# A nanobody against a barstar family protein

The target was a barstar family protein from Actinomycetota, possibly a single domain of it.

Target sequence: MSRPERVPGPLRAVLLAVGAAGCTPRVVSGPASKAEFLDAVAEAFAFPPWFGRNYDALADCLADLSWLPGGRFALVWVGWERLRAADPAAFDVLQEILAAAVTADRLAVYLVDDPPG

Starting nanobody, numbered sequentially like the target: QVQLQESGGGLVQAGGSLRLSCTVSGRTDNVILSGWFRQAAGKGREFVAAMDSSSGSTYHTDSVKGRFTISKDSAKNTMYLQMNSLKPEDTAVYYCAHLYQGSPSGYYRPNFNWGQGTQVTVSS

In silico complex, binder last:
Amino acid sequence: MSRPERVPGPLRAVLLAVGAAGCTPRVVSGPASKAEFLDAVAEAFAFPPWFGRNYDALADCLADLSWLPGGRFALVWVGWERLRAADPAAFDVLQEILAAAVTADRLAVYLVDDPPG
Amino acid sequence: QVQLQESGGGLVQAGGSLRLSCTVSGRTDNVILSGWFRQAAGKGREFVAAMDSSSGSTYHTDSVKGRFTISKDSAKNTMYLQMNSLKPEDTAVYYCAHLYQGSPSGYYRPNFNWGQGTQVTVSS
Repeated sequence: MSRPERVPGPLRAVLLAVGAAGCTPRVVSGPASKAEFLDAVAEAFAFPPWFGRNYDALADCLADLSWLPGGRFALVWVGWERLRAADPAAFDVLQEILAAAVTADRLAVYLVDDPPG
Repeated sequence: QVQLQESGGGLVQAGGSLRLSCTVSGRTDNVILSGWFRQAAGKGREFVAAMDSSSGSTYHTDSVKGRFTISKDSAKNTMYLQMNSLKPEDTAVYYCAHLYQGSPSGYYRPNFNWGQGTQVTVSS
């Protein structure tokens, strides 16, 4: 069972945990739509200019990552609640794509929860 | 080029104290977090303590809270970890690290720079 992990914030605490895990963090901050998410992740992972800005293209790029250095990356999604509130269907599809992209040796995915209080 | 060098490790009896130093040479702009991590033999690396570069706020993992204190001397480009009330389970190689951000406006592509490590051994 592979899925993005929900982790408590604040973001700085998550970045420290990512470092401890030996991952290079790549941050997606607060997109409120499918289009904003696709743009944010393309920026964070430096997707190639041929990126088609759709679900299939996202899945392909996250499975590839050959343009990035070796090692493991962590997609750190902060403010994910904005997209879930604005477009729950897109959120669900993105969760499925991200879950399929997680691998032990190349990509982890974290959704950052606001801390209690 | 940024280079990080730890010093101050060694052998100490349980209940004792050590102060680790991390000297930074090269550029220090765009540092988001500065901190200490440790790795015990046969285990994964874990977070110990860190300092936010902009606010000066400090963070400690629960197992060292109240015993370890992170601080810095900006004039000397040196970060410290004061370790008190040491326990055998604190035995590890300690690494200092910086988390860099290429853009001052966000955390899109931050990267870690790591020191070489210094051994701390706490005997019972």

All structures and binding effects here were computed and would need confirming by experiment.

## CDR1 and CDR3 at the target's helices and strand

The first mutant changed binder Ile32 to Phe, in CDR1, where the isoleucine lay against target Arg12. The predicted effect on binding was strongly unfavorable. No reliable pose emerged, perhaps because a rigid ring fitted poorly beside the arginine.

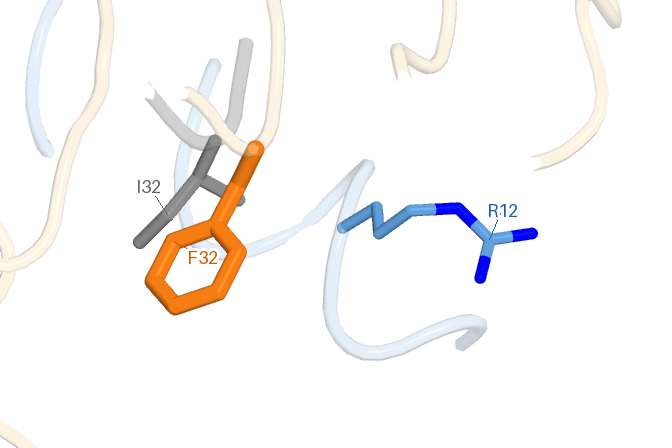
Ile32 to Phe beside target Arg12, with the old side chain gray, the new one orange and target residues blue. Each close-up shows one of several predicted models, with close polar atoms joined by dashes; some don't hold up in repeat predictions, and the text doesn't count them.

The next combined Tyr108 to Phe and Arg109 to His in CDR3. Tyr108 had a backbone hydrogen bond with target Val27, while Arg109 rested on target Arg26 and Ala44 and held Glu43 through a salt bridge and a hydrogen bond to its backbone. Predicted recognition of the target was far poorer, and the binder could not be placed with confidence. Histidine, short and mostly neutral, would struggle to replace arginine, though either mutation could have contributed.

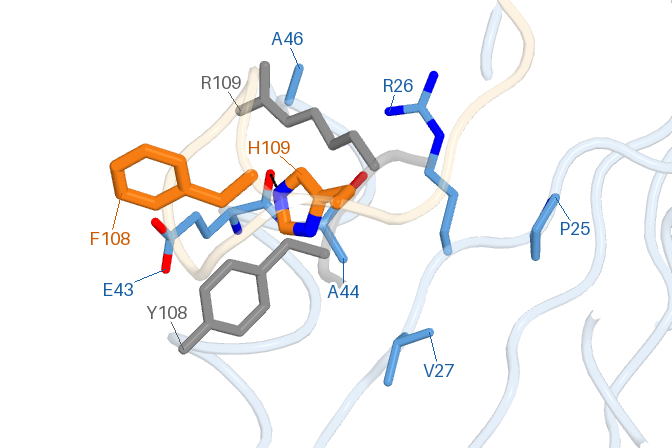
Tyr108 to Phe and Arg109 to His, with target Arg26, Val27, Glu43 and Ala44.

Leu33 to Thr was paired with Tyr107 to Trp. Leu33, in CDR1, contacted target Arg12 and Leu16, and Tyr107, in CDR3, only grazed target Val27. The modelled outcome was a severely destabilized complex with no dependable geometry. Threonine may have covered Leu16 less well, or tryptophan may have crowded the loop.

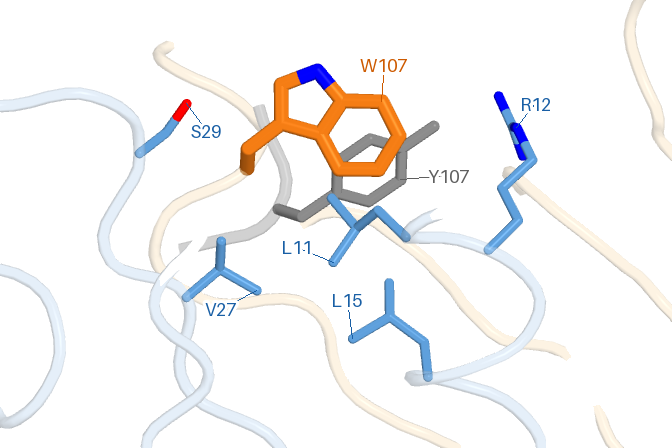
Tyr107 to Trp near target Leu11, Arg12, Leu15 and Val27.

Tyr108 to Trp altered only the residue whose backbone bonded to target Val27. It yielded a binder predicted to be looser than the incumbent, still the starting design. Tryptophan leaned on Val27 but lost the hydrogen bond, suggesting that its bulk displaced the loop from the target's strand.

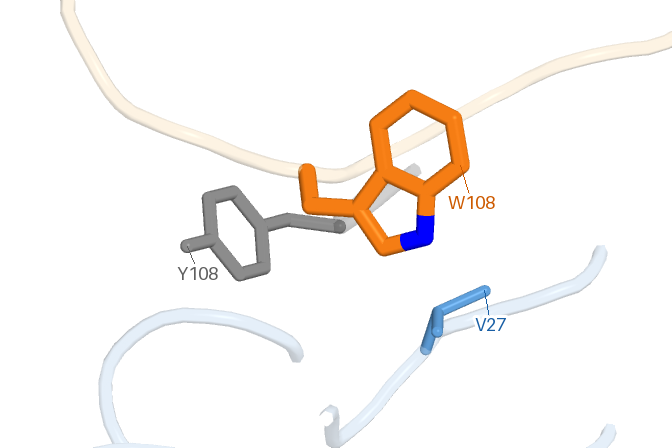
Tyr108 to Trp beside target Val27.

Tyr107 to Leu replaced the ring that brushed target Val27. Calculations indicated that it strongly disfavored complex formation, leaving no credible pose. So light a contact did not explain the loss, and the tyrosine may instead have supported the shape of CDR3.

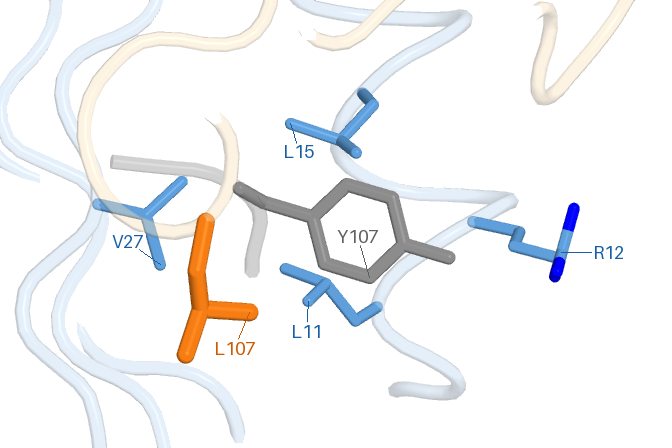
Tyr107 to Leu near target Leu11, Arg12, Leu15 and Val27.

## The helix face around target Leu15 and Gly19

Leu33 to His came with Leu99 to Glu. Leu33 covered target Arg12 and Leu16, and Leu99, in CDR3, met target Leu15. The computed effect on binding was highly unfavorable, and the arrangement was unresolved. Polar or charged groups would probably be costly to bury against these leucines, although the mutations were not separated.

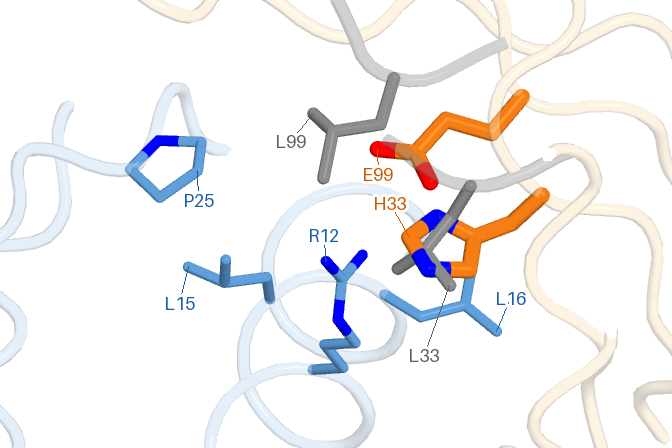
Leu33 to His and Leu99 to Glu, with target Arg12, Leu15, Leu16 and Pro25.

Phe112 to Ile removed a CDR3 ring that lay on target Gly19 and Pro25. In this variant, predicted recognition was much poorer, with no trustworthy placement. Glycine leaves a flat patch on a helix, which a ring probably covered better than a shorter, branched side chain could.

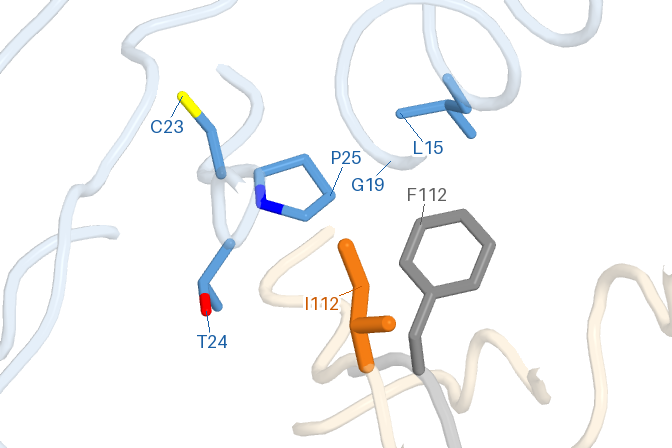
Phe112 to Ile, with target Leu15, Gly19, Cys23 and Pro25.

Asp52 to Tyr and Phe112 to Val were tried together. Asp52, in CDR2, formed a salt bridge with target Arg12, and Phe112 covered target Gly19 and Pro25. The pair greatly destabilized the modelled complex, whose pose became uncertain. Given the isoleucine result, losing the ring may have been enough, so the cost of removing the charge remained unknown.

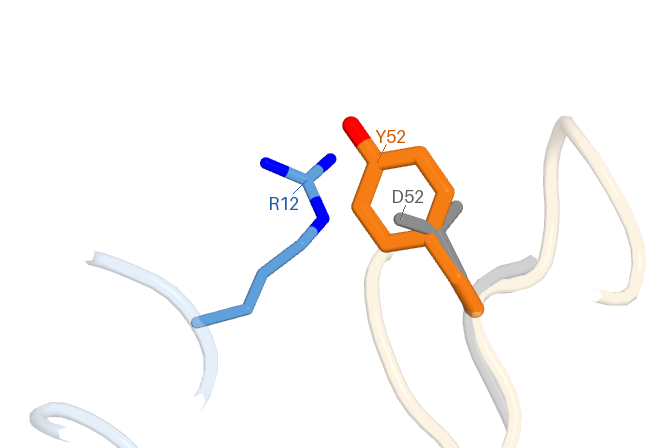
Asp52 to Tyr beside target Arg12, laid onto the earlier design's pose.

## CDR3 along the strand and target Glu43

The next mutant carried Tyr108 to Gln and Pro110 to Ile. Tyr108 bonded to the backbone of target Val27, while Pro110 sat on target Pro25 and Val27 and hydrogen-bonded to Arg26 through its own backbone. The result was a binder predicted to be tighter, which became the incumbent.

Gln108 kept the Val27 bond and reached target Ala44. Ile110 retained the Arg26 bond, packed against Leu15 and Pro25, and added a backbone hydrogen bond with Pro25. Unlike proline, isoleucine has a backbone NH to donate, which plausibly extended the pairing with the strand, though neither mutation was isolated. Elsewhere, binder Tyr59 met target Arg12 and binder Leu99 met target Leu16, while the Asp52 salt bridge was lost.

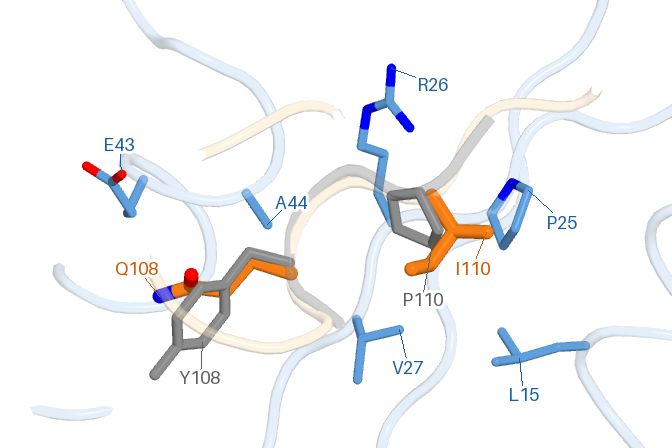
Tyr108 to Gln and Pro110 to Ile, with target Leu15, Pro25, Arg26, Val27 and Ala44.

On this background, Leu99 to Phe was combined with Arg109 to Ser. Leu99 now touched target Leu16, and Arg109 still engaged target Arg26, Glu43 and Ala44. Calculations indicated that complex formation was heavily disfavored, and gave no convincing pose. Serine lacked arginine's charge and reach, and phenylalanine may also have crowded the helix.

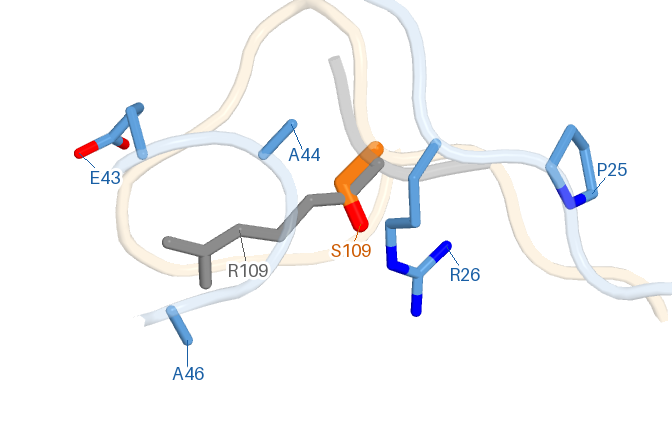
Arg109 to Ser near target Arg26, Glu43 and Ala44, laid onto the earlier design's pose.

Gln108 to Met accompanied Asn111 to Tyr. Gln108 contacted target Val27 and Ala44, and Asn111, also in CDR3, hydrogen-bonded to target Arg26. The expected effect on binding was very unfavorable, with no secure placement. Tyrosine may have been too large to preserve the Arg26 bond, but methionine's share could not be distinguished.

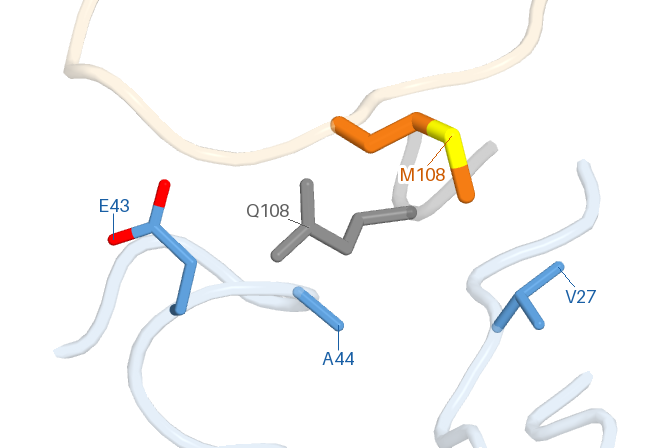
Gln108 to Met near target Val27, Glu43 and Ala44, laid onto the earlier design's pose.

## Around target Arg12 and Arg26

Leu33 to Phe and Asn111 to Asp changed the residue lying on target Arg12 and Leu16 and the one bonded to target Arg26. Modelled recognition was far poorer, and no pose was well supported. Aspartate should complement an arginine, so a poor fit of the ring at position 33 seemed the likelier cause.

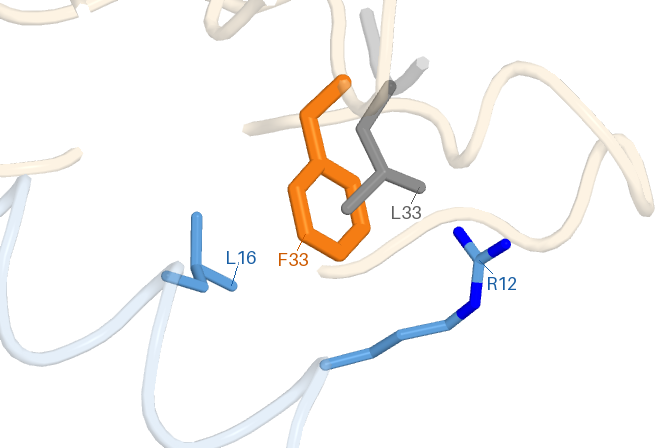
Leu33 to Phe beside target Arg12 and Leu16.

Arg109 to Glu reversed the charge that paired with target Glu43, on a side chain also resting on target Arg26 and Ala44. The outcome was a sharply destabilized complex in the model. Glu109 made only glancing contact with Arg26. Binder Gln108 lost its hold on Val27 and Ala44, and binder Leu99 left Leu16, although the Asp52 salt bridge with Arg12 returned. Losing the attraction to Glu43, and facing it with a like charge, probably loosened the neighboring stretch of CDR3.

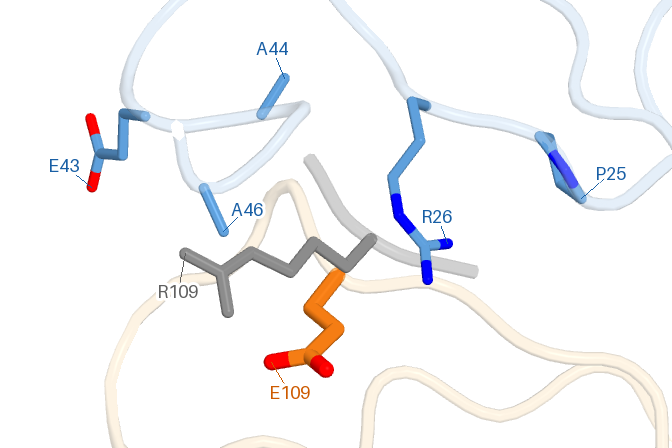
Arg109 to Glu, with target Arg26, Glu43, Ala44 and Ala46.

Ser105 to Gly joined Arg109 to Leu. Ser105, in CDR3, skimmed target Glu43, the salt-bridge partner of Arg109. These yielded a binder predicted to be much looser, without a reliable pose. Leucine offered packing but no charge, again pointing to the need for arginine, though glycine may also have made the loop more flexible.

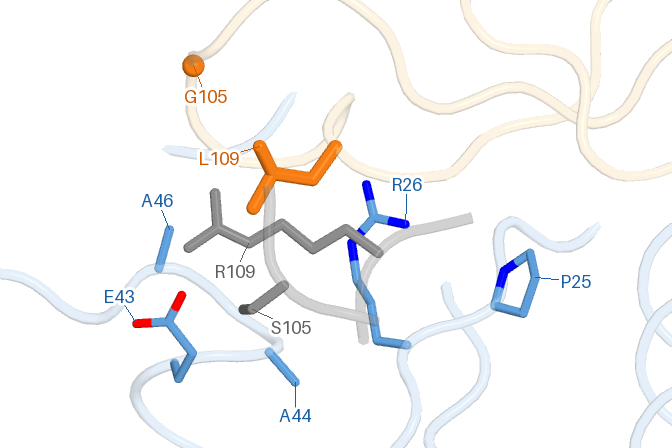
Ser105 to Gly and Arg109 to Leu near target Arg26, Glu43 and Ala44, laid onto the earlier design's pose.

Ile110 to Leu was paired with Asn111 to Asp. Ile110 packed on target Leu15 and Pro25 and made backbone hydrogen bonds to Pro25 and Arg26, while Asn111 bonded to target Arg26. Calculations indicated that the pair favored complex formation, and it was carried forward.

Asp111 formed a salt bridge with Arg26. Leu110 kept the backbone bonds and the Leu15 contact but no longer packed on Pro25, and binder Leu99 lost contact with Leu16. The new charge pairing was a plausible source of the gain, though leucine may have helped. Aspartate's acceptance here also strengthened the suspicion that Phe33 had caused the earlier loss.

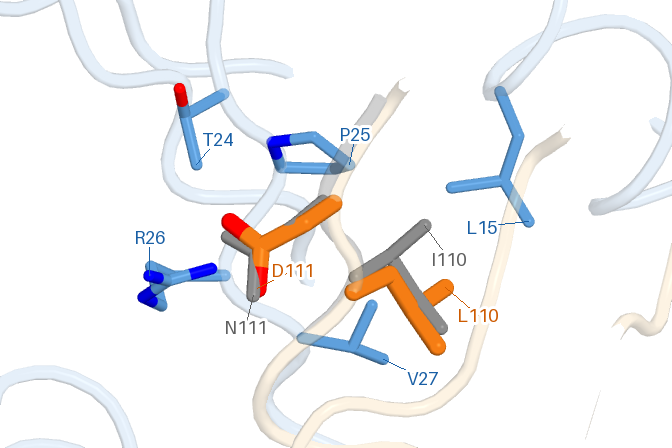
Ile110 to Leu and Asn111 to Asp, with target Leu15, Pro25, Arg26 and Val27.

## CDR3 away from the contact surface

Gln101 to Asn shortened a binder side chain with no consistent target contact. Its predicted effect on binding was favorable, and it became the incumbent. Asn101 made no steady contact either, but binder Leu110 now packed on target Val27. The contacts did not directly explain the gain, which may have come from a small adjustment of the loop.

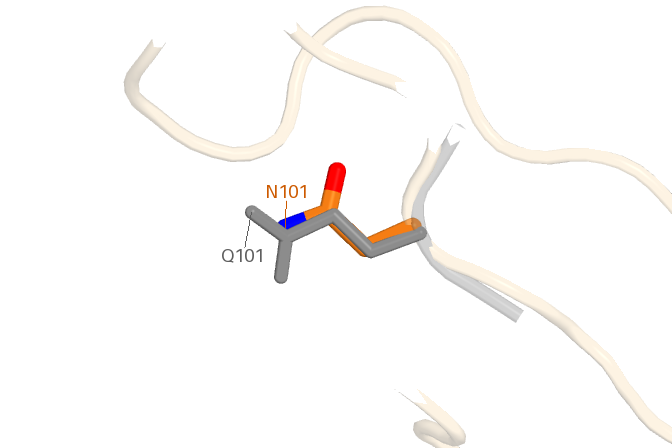
Gln101 to Asn, with no target residue close enough to be drawn.

## The complex as a whole

The best design overall carried Gln101 to Asn, Tyr108 to Gln, Pro110 to Leu and Asn111 to Asp. It was predicted to bind far better than the start, with a confidently modelled interface that included the salt bridge from binder Asp52 to target Arg12.

Final nanobody: QVQLQESGGGLVQAGGSLRLSCTVSGRTDNVILSGWFRQAAGKGREFVAAMDSSSGSTYHTDSVKGRFTISKDSAKNTMYLQMNSLKPEDTAVYYCAHLYNGSPSGYQRLDFNWGQGTQVTVSS

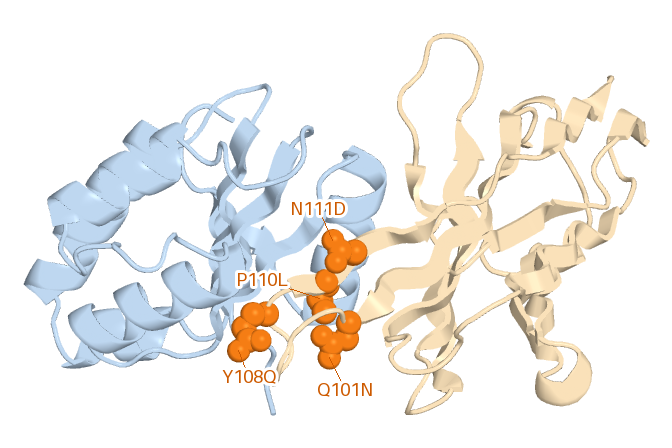
The whole final complex, with the target pale blue, the binder pale orange and side chains that differ from the start as orange spheres.

The predictions favored a CDR3 whose backbone paired with the target's strand from Pro25 to Val27, with glutamine at binder position 108 and an aliphatic residue with a free backbone NH at 110. They also favored complementary charges, with binder Arg109 facing target Glu43 and Asp111 facing Arg26. The support for the choices at 108, 110 and 111 came from paired mutations.

On the helix, the favored design kept binder Leu33 and Leu99 against target Leu16 and Leu15, and the Phe112 ring over Gly19 and Pro25. Binder Asp52 and Tyr59 engaged target Arg12, while Phe37, Phe47, Ala50 and Trp114 completed the nonpolar cover of Leu16, Gly19 and Ala20, although the last five binder residues were never varied.

The clearest changes to avoid, each predicted to weaken binding on its own, were phenylalanine at binder position 32, leucine at 107, tryptophan at 108, glutamate at 109 and isoleucine at 112. Every mutant that replaced Leu33, Leu99 or Arg109 was also computed to bind far worse, though most carried a second mutation.